# Reading a Minibinder's Interface with a MarR Family Protein

The surface our binder covers is largely helical. It includes a patch of aromatic and aliphatic side chains, charged and polar groups alongside, and an outlying tryptophan. It belongs to a MarR family protein from Parasporobacterium paucivorans. All structures and binding effects here are model predictions, and experiments might show something different.

Target sequence: MNEMRNTHFEILHSFRKLNISSLMPNITHCEFGTLKTIKQCSWENMDKGVRICMLAERLDVAAPAVSRTIRSLEQKEFVIRAIDENDRRNVFVELTAEGEEMLMQMENIMEDFSSAVMDKVGSENMEKLNYHLKQLYEVSKEELELRKNNDRKENTDNGQNI

Starting binder sequence: MKSQDEVLDEMKNSENEANRRAYELIEEQVPGSKYARAVLAKYLLEAQKTFDGTVEEFLPIAKEAVIRYVGGKLLYALQFGN

The two are predicted to dock like this:
């Protein structure tokens, strides 16, 4: 009975209910995610700087929420704000040395957790999972494109219900 | 500090065959994210410096690193939504 309730939908939902944030008592998940995103954007845009709008876009959250998280991180001295000398309307966000150290510590904790999980699941099973997820994405993309072209008869080779 | 492109170019054009072969593996397995490939390249370039073995012995290590990186990103995304 309970096993029959664990559909694909229920399994995905169950992952989101795991309290993995409990492994990081010193910062919130939002703060950790924001620190990681600053580091990634910094490496992607080495000469251009990192702005709050870039973080909001990458994190897929509203800019006011990112601004609150940045203010919290700034109060903790994990980030600083810097003004673009060539355009004072541009405000950049940078990791401090303390922020980089905190990020590294939390990344190590999360990597240890992930590694333990993957060791128990096994590399062959993880490889198969990764392959099938990619396959699901590619087929979904192709099907969506086919349906966007449904106004053209010569593009509807579907002998079936598609 | 080297840019993502400089790290990838270093691996691609390395005089060390193990690095060149590992670069091909990264390109094949992670084509959609330059950031992911650069992270893996940085890790594997460092690992190769201390590796005492043949190219054929290094490649399984490189493949395992790719599997674990991708799997770790998937696990994180499932738990936090990205």
């Amino acid at each position: 009975m309970n096993e029959m309730r664990n559909t694909h939908f229920e399994i995905l939902h169950s992952f989101r209910k795991l309290n993995i944030s409990s492994l990081m008592p010193n910062i919130t998940h939002c703060e950790f995610g924001t620190l990681k995103t600053i580091k990634q954007c910094s490496w992607e845009n080495m000469d251009k700087g990192v702005r709050i709008c870039m973080l909001a876009e990458r994190l897929d959250v509203a800019a006011p929420a990112v601004s609150r998280t940045i203010r919290s991180l700034e109060q903790k001295e994990f980030v600083i704000r810097a003004i673009d000398e060539n355009d004072r309307r541009n405000v950049f966000v940078e990791l401090t040395a303390e922020g980089e150290e905190m990020l590294m510590q939390m990344e190590n904790i999360m990597e240890d957790f992930s590694s333990a999980v993957m060791d128990k699941v096994g590399s062959e099973n993880m490889e198969k999972l990764n392959y099938h997820l990619k396959q699901l994405y590619e087929v979904s993309k192709e099907e969506l494109e086919l349906r966007k072209n449904n106004d053209r008869k010569e593009n509807t080779d579907n002998g079936q219900n598609i | 500090m080297k840019s993502q492109d400089e790290v990838l170019d270093e691996m691609k054009n390395s005089e060390n065959e193990a690095n060149r072969r590992a670069y091909e593996l990264i390109e094949e397995q992670v084509p959609g994210s330059k950031y992911a490939r650069a992270v893996l390249a940085k890790y594997l370039l460092e690992a190769q410096k201390t590796f005492d073995g043949t190219v054929e012995e290094f490649l399984p290590i490189a493949k395992e690193a790719v599997i674990r990186y991708v799997g770790g990103k998937l696990l994180y995304a499932l738990q936090f939504g990205n």

The 82-residue binder lays its fourth helix along the patch, while its N-terminus and third helix meet target Trp43. Each candidate mutates the running best, initially the starting design, and is compared with it. Mutated residues always belong to the binder, and the partners they touch to the target.

## 1. Positions 3, 70 and 78

Binder Ser3 grazes target Trp43 and Met46, Val70 grazes Asn130, and Leu78 rests on Phe15. Say we introduce p.Ser3Gln/p.Val70Ala/p.Leu78Phe. Gain, loss, or no real change in predicted binding?

Result: A large loss. Phe78 adds target Leu12 and new hydrogen bonds appear, but binder Phe80 leaves target Ile20. These contacts do not explain so steep a fall.

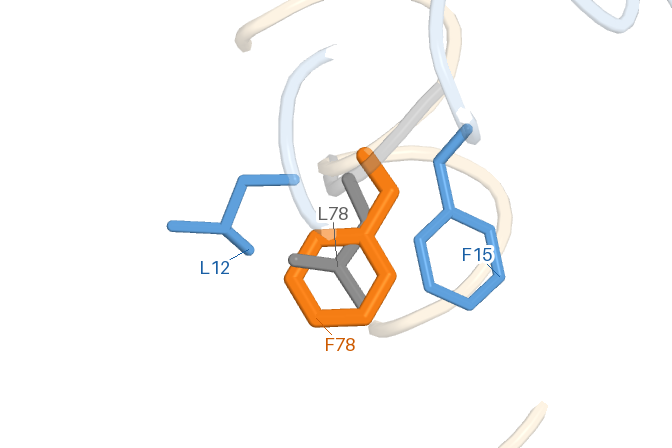
The p.Leu78Phe site with target Leu12 and Phe15; close-ups show old side chains in gray, new ones in orange and target residues in blue. Only one of the repeated predictions is pictured each time, with dashes for its possible hydrogen bonds; the text counts only contacts that most of the models share.

## 2. Position 75

Binder Leu75, in helix 4, nestles against target Phe15, Ser114 and Val117. Will p.Leu75Trp let the modelled binder engage more strongly?

Result: No, less strongly. Tryptophan reaches target Ile20 and Phe113 but gives up Val117, and binder Phe80 loses Ile20. The bulky ring may crowd its neighbours.

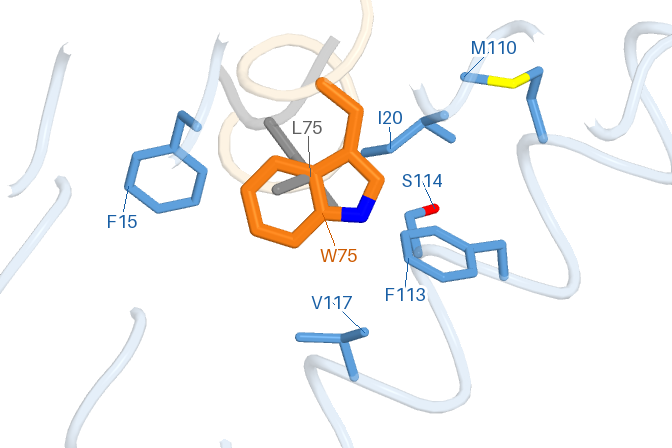
The p.Leu75Trp site with target Phe15, Ile20, Phe113 and Val117.

## 3. Position 38

Binder Ala38, in helix 3, sits against target Trp43. Does p.Ala38Met gain or lose predicted affinity?

Result: It loses affinity. Methionine still touches Trp43, but binder Lys2 and Gln4 lose their hold on that residue. The longer chain probably displaces the binder's N-terminus.

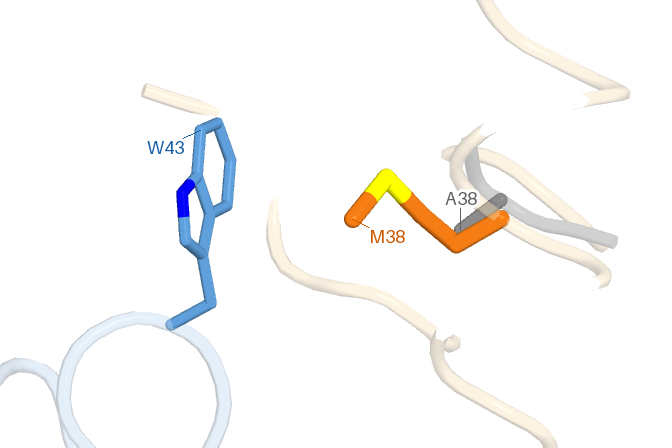
The p.Ala38Met site with target Trp43.

## 4. Positions 74, 78 and 80

Binder Leu74 touches target Leu129 and Leu133, Leu78 touches Phe15, and Phe80 touches Ile20, His29 and Met110. Suppose we make p.Leu74Ser/p.Leu78His/p.Phe80Val. Is a gain, a loss or little change expected?

Result: A large loss, with no reliable binding arrangement. Making two leucines polar while shrinking an aromatic residue likely removes too much hydrophobic contact.

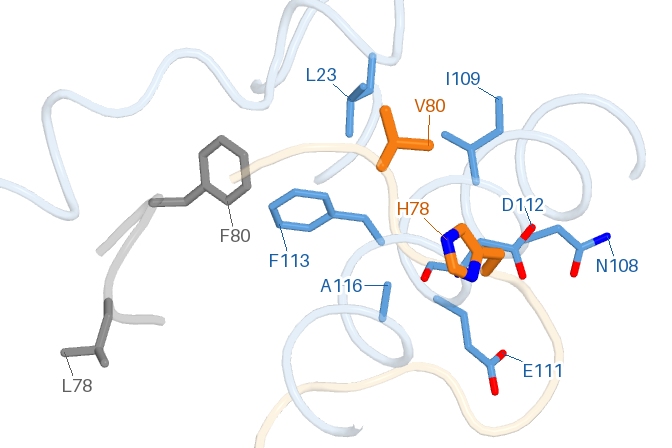
The p.Leu78His/p.Phe80Val changes overlaid on the earlier pose, with target Leu23, Ile109 and Phe113.

## 5. Position 74

Binder Leu74 lies against target Leu129 and Leu133. Will p.Leu74Tyr strengthen predicted binding?

Result: No, it stays about the same. Tyrosine keeps both partners, suggesting room for a ring but no reward for it. The running best keeps leucine.

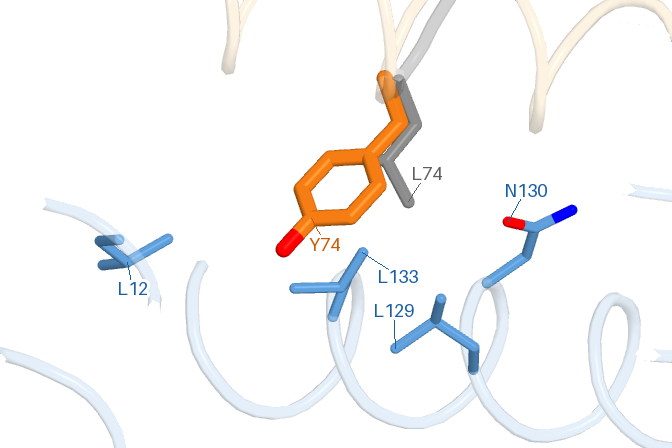
The p.Leu74Tyr site with target Leu129 and Leu133.

## 6. Positions 64, 67 and 75

Binder Glu64 hydrogen-bonds to target Ser123, Ile67 leans on Ser123 and Glu127, and Leu75 meets Phe15, Ser114 and Val117. Tell me whether p.Glu64Leu/p.Ile67Glu/p.Leu75Asp gains or loses computed affinity.

Result: It loses heavily, and its placement becomes uncertain. Asp75 would bury a charge, Glu67 would face acidic Glu127, and Leu64 has no polar side chain for Ser123. Any could contribute.

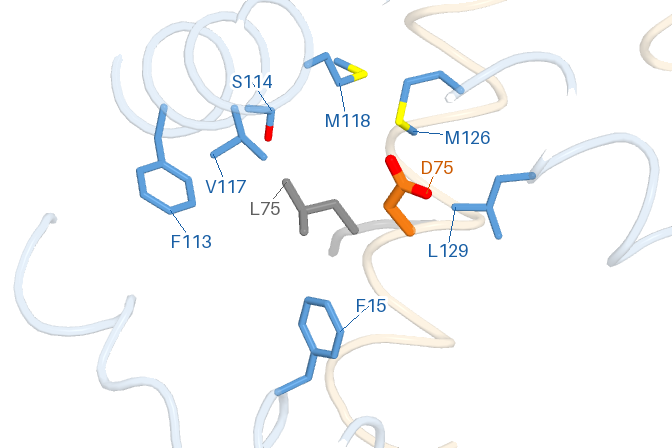
The p.Leu75Asp change overlaid on the earlier pose, with target Phe15, Val117 and Met118.

## 7. Positions 4, 67 and 80

Binder Gln4 contacts target Trp43 and Glu44, Ile67 contacts Ser123 and Glu127, and Phe80 contacts Ile20, His29 and Met110. Say we build p.Gln4Met/p.Ile67Ala/p.Phe80Met. Predicted gain, loss, or no real change?

Result: No real change, and nothing is carried forward. Met4 keeps both partners, Ala67 only brushes Glu127, and Met80 drops Met110. The thinner packing may be tolerated, or offset by Met4.

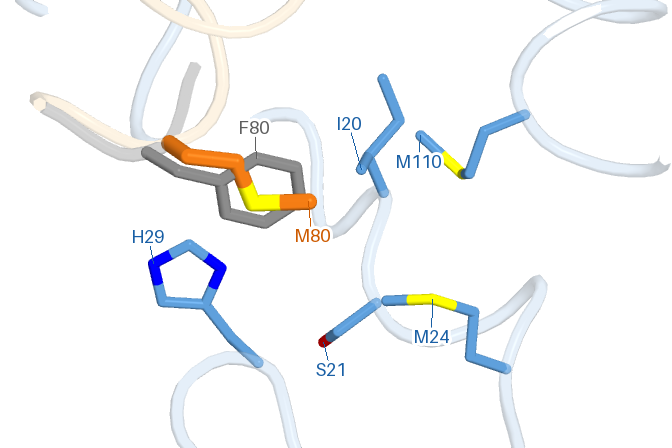
The p.Phe80Met site with target Ile20, His29 and Met110.

## 8. Positions 35, 63 and 80

Binder Tyr35 lies on target Gln40 and Trp43, Lys63 forms a salt bridge with Glu127, and Phe80 meets Ile20, His29 and Met110. Will p.Tyr35Phe/p.Lys63Gln/p.Phe80Tyr engage the target more strongly in the model?

Result: No, less strongly. Phe35 loses Trp43, neutral Gln63 loses the salt bridge, and Tyr80 trades Ile20 and Met110 for hydrogen bonds to target Ser21. The new bonds apparently cannot cover the losses.

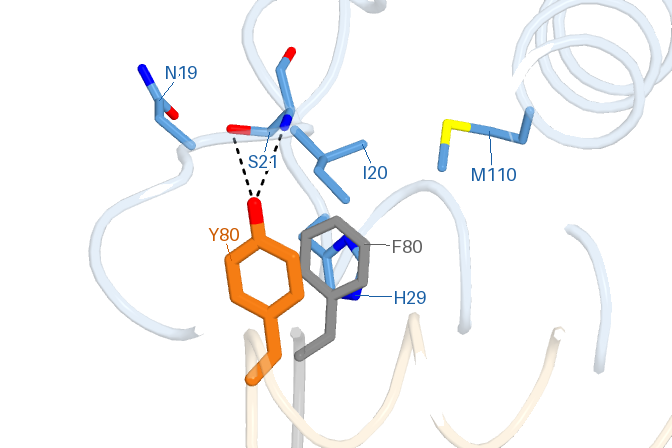
The p.Phe80Tyr site with target Ile20, Ser21, His29 and Met110.

## 9. Positions 28, 63 and 74

Binder Glu28, in helix 2, grazes target Lys134, Lys63 pairs with Glu127, and Leu74 touches Leu129 and Leu133. Does predicted affinity rise or fall with p.Glu28Lys/p.Lys63Arg/p.Leu74Val?

Result: It rises, and this becomes the running best. Lys28 and Arg63 only skim their partners, Val74 keeps just Leu133, and binder Ile67 gains a backbone hydrogen bond to target Asn130. That bond also appears in losing candidates, so the gain has no clear explanation.

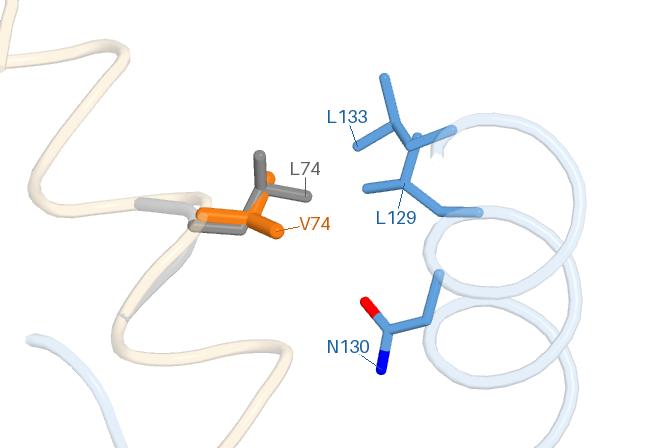
The p.Leu74Val site with target Leu129, Asn130 and Leu133.

## 10. Positions 38, 64 and 70

Binder Ala38 touches target Trp43, Glu64 hydrogen-bonds to Ser123, and Val70 now rests on Asn130. Say we introduce p.Ala38Ser/p.Glu64Ser/p.Val70Ser. Gain, loss, or no real change in modelled binding?

Result: A large loss. Ser38 keeps Trp43, but Ser64 loses contact, Ser70 scarcely reaches Asn130, and binder Arg68 loses its hydrogen bond to the target Ser115 backbone. Serine may be too short, and it also favors helices poorly.

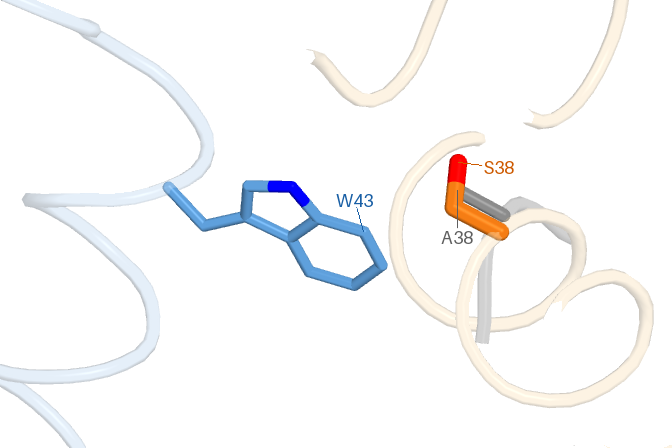
The p.Ala38Ser site with target Trp43.

## 11. Position 35

Binder Tyr35, in helix 3, covers target Gln40 and Trp43. Will p.Tyr35Trp tighten predicted binding?

Result: No, it weakens it. Tryptophan keeps both partners, and binder Pro31 gains packing against target Lys134. The contacts leave this loss unexplained.

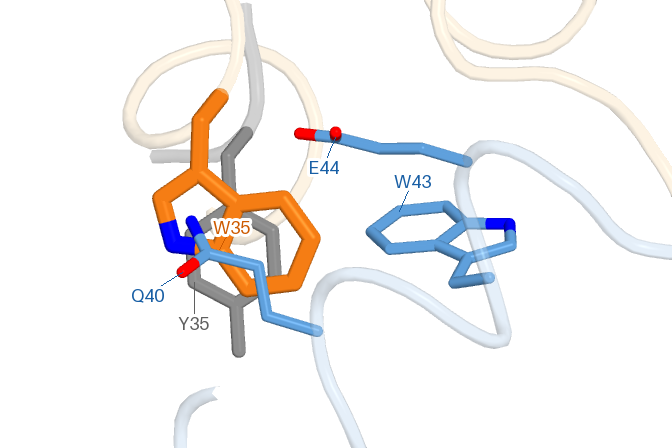
The p.Tyr35Trp site with target Gln40, Trp43 and Glu44.

## 12. Positions 74, 76 and 80

Binder Val74 touches target Leu133. Tyr76 hydrogen-bonds to His29 and lies against Phe32, while Phe80 meets Ile20, Ser21, His29 and Met110. Tell me whether p.Val74Phe/p.Tyr76Gly/p.Phe80Asp gains or loses predicted affinity.

Result: It loses a great deal. Phe74 adds target Leu129, but Gly76 has no lasting contact and Asp80 keeps only His29, now hydrogen-bonded. Removing two rings probably strips this surface, and glycine may loosen the helix.

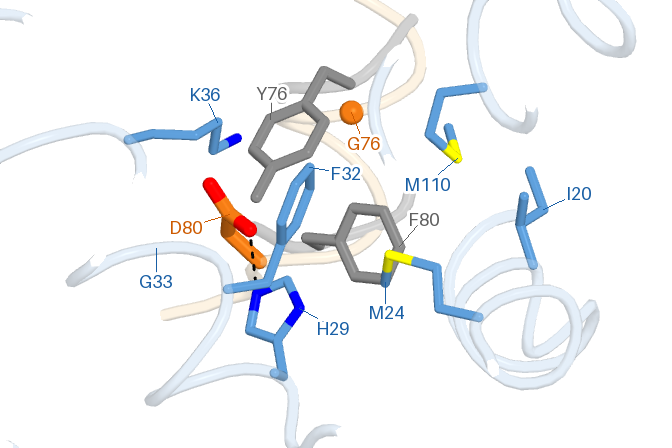
The p.Tyr76Gly/p.Phe80Asp sites with target Ile20, His29, Phe32 and Met110.

## 13. Position 78

Binder Leu78 rests on target Phe15. Suppose we make p.Leu78Lys. Is a gain, a loss or little change expected?

Result: A large loss, with no dependable docked structure. This single mutation puts a charge against a hydrophobic surface, where giving up its surrounding water is likely costly.

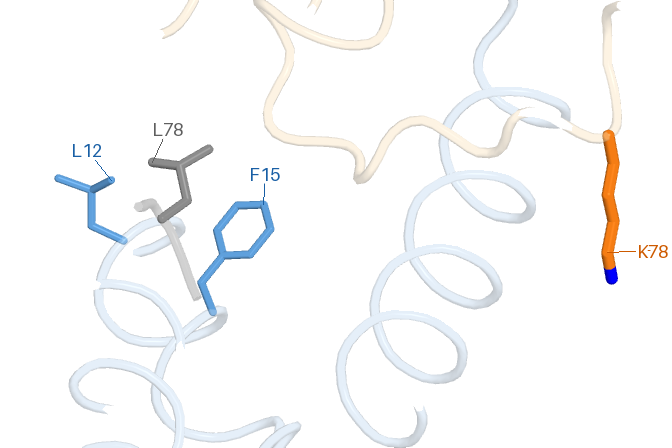
The p.Leu78Lys change overlaid on the earlier pose, with target Leu12 and Phe15.

## 14. Position 79

Binder Gln79, late in helix 4, touches target Ile20. Will p.Gln79Phe let the modelled binder engage more strongly?

Result: Yes, more strongly, making this the running best. Phenylalanine keeps Ile20 and adds target Phe15 and Phe113. A nonpolar ring probably fills this aromatic hollow better than a polar amide does.

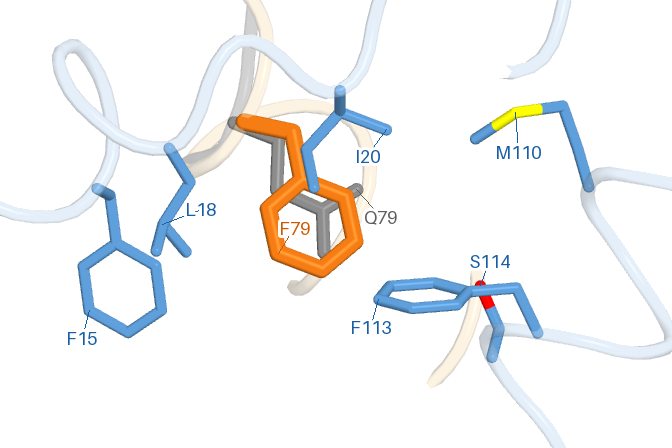
The p.Gln79Phe site with target Phe15, Ile20 and Phe113.

## 15. Positions 76, 78 and 80

Binder Tyr76 contacts target His29, Phe32 and Lys36, Leu78 contacts Phe15, and Phe80 contacts Ile20, Ser21, His29 and Met110. Does p.Tyr76Arg/p.Leu78Phe/p.Phe80Met gain or lose computed affinity?

Result: It loses affinity. Arg76 forms a salt bridge with target Glu111 but sits near positive Lys36. Phe78 adds target Leu12, while Met80 retains only His29. Repulsion and lost aromatic packing plausibly outweigh the additions.

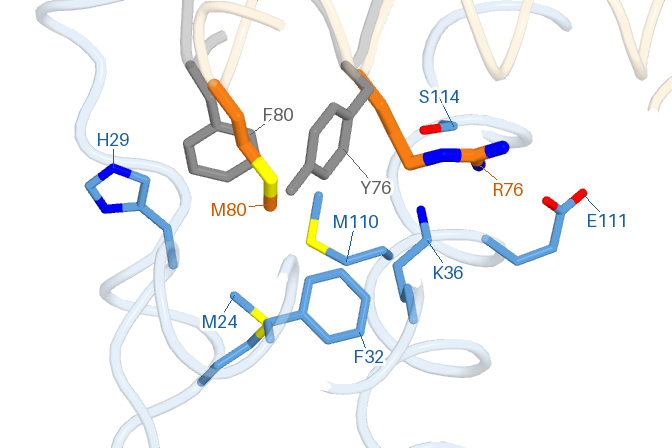
The p.Tyr76Arg/p.Phe80Met sites with target His29, Phe32, Lys36 and Glu111.

## 16. Positions 31, 75 and 78

Binder Pro31, in a loop, grazes target Lys134, Leu75 meets Ser114, Val117 and Met118, and Leu78 covers Phe15. Say we build p.Pro31Arg/p.Leu75Phe/p.Leu78Asn. Predicted gain, loss, or no real change?

Result: A large loss, with no trustworthy placement. Polar Asn78 and bulky Phe75 echo the unfavorable single mutations at those positions, and Arg31 could repel Lys134. Their shares cannot be separated.

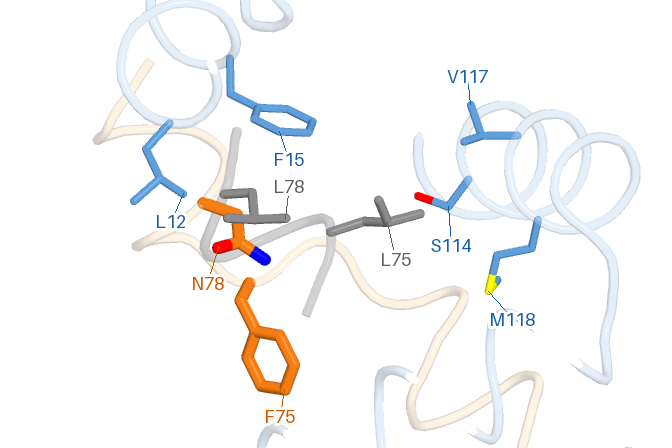
The p.Leu75Phe/p.Leu78Asn changes overlaid on the earlier pose, with target Phe15, Val117 and Met118.

## 17. Positions 36, 63 and 78

Binder Ala36 has no lasting target contact, Arg63 now forms a salt bridge with target Glu127, and Leu78 touches Phe15. Will p.Ala36Asp/p.Arg63Lys/p.Leu78Met strengthen predicted binding?

Result: No, it stays about the same, and the running best stands. Asp36 remains out of contact, Lys63 keeps the bridge, and Met78 keeps Phe15. Preserving charge at 63 and hydrophobicity at 78 seems sufficient.

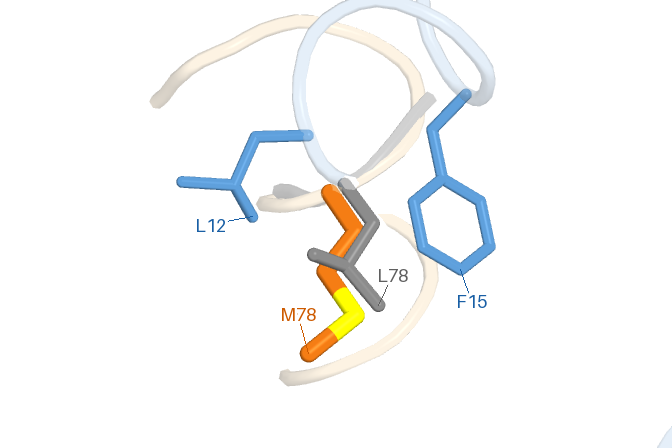
The p.Leu78Met site with target Leu12 and Phe15.

## 18. Positions 4, 81 and 82

Binder Gln4 touches target Trp43, Gly81 grazes Arg16, and the terminal Asn82 has no lasting partner. Tell me whether p.Gln4Met/p.Gly81Glu/p.Asn82Ile gains or loses predicted affinity.

Result: It gains affinity and becomes the running best. Met4 packs against target Trp43 and Glu44, Glu81 holds no contact, and the Ile82 backbone hydrogen-bonds to Arg16. Either end of the binder might be responsible.

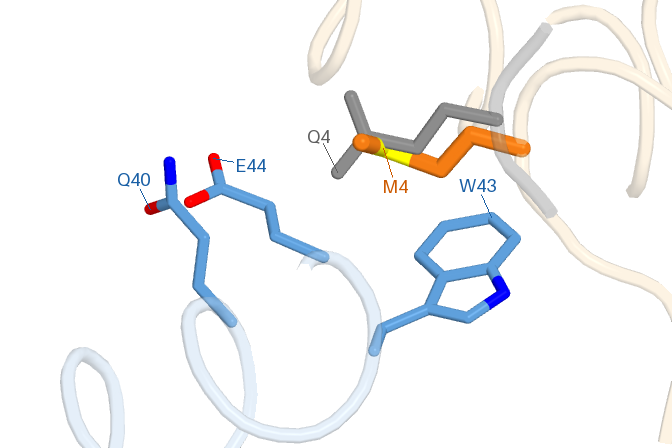
The p.Gln4Met site with target Gln40, Trp43 and Glu44.

## What this target wants

Candidate 18 is the overall best, carrying p.Gln4Met/p.Glu28Lys/p.Lys63Arg/p.Leu74Val/p.Gln79Phe/p.Gly81Glu/p.Asn82Ile. It is predicted to bind far better than the starting design, with a confidently modelled interface.

Final binder sequence: MKSMDEVLDEMKNSENEANRRAYELIEKQVPGSKYARAVLAKYLLEAQKTFDGTVEEFLPIAREAVIRYVGGKVLYALFFEI

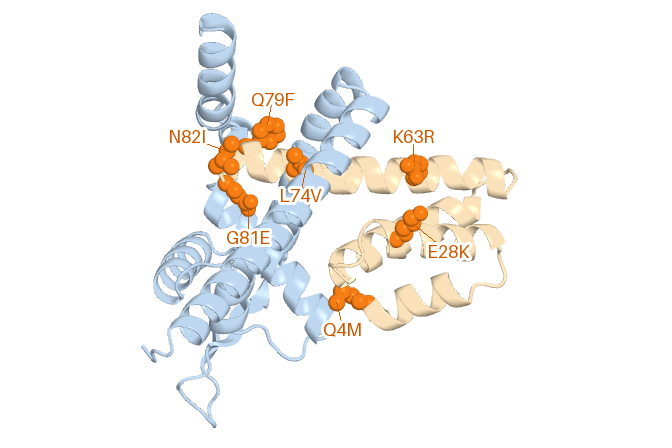
The final complex, with the target pale blue, the binder pale orange and side chains that differ from the start as orange spheres.

The predictions favor a hydrophobic face on binder helix 4. It has leucine at 75 against target Val117 and Met118, leucine or methionine at 78 against Phe15, and phenylalanine at 79 among Phe15, Ile20 and Phe113, the only gain traced to one mutation. Binder Tyr76 and Phe80 extend this face toward target Phe32 and His29, though neither is tested alone. Position 74 accommodates valine, leucine or tyrosine.

Alongside, the favored designs keep a positive residue at binder 63 for target Glu127, Glu64 for Ser123, and Arg68 for Asp119. Around target Trp43, they keep a small alanine at binder 38 and tyrosine at 35.

The predictions disfavor charge at binder 78, tryptophan at 35 or 75, methionine at 38, and combinations that strip hydrophobic side chains from helix 4. Extra bulk appears to pay only where the target leaves room for it.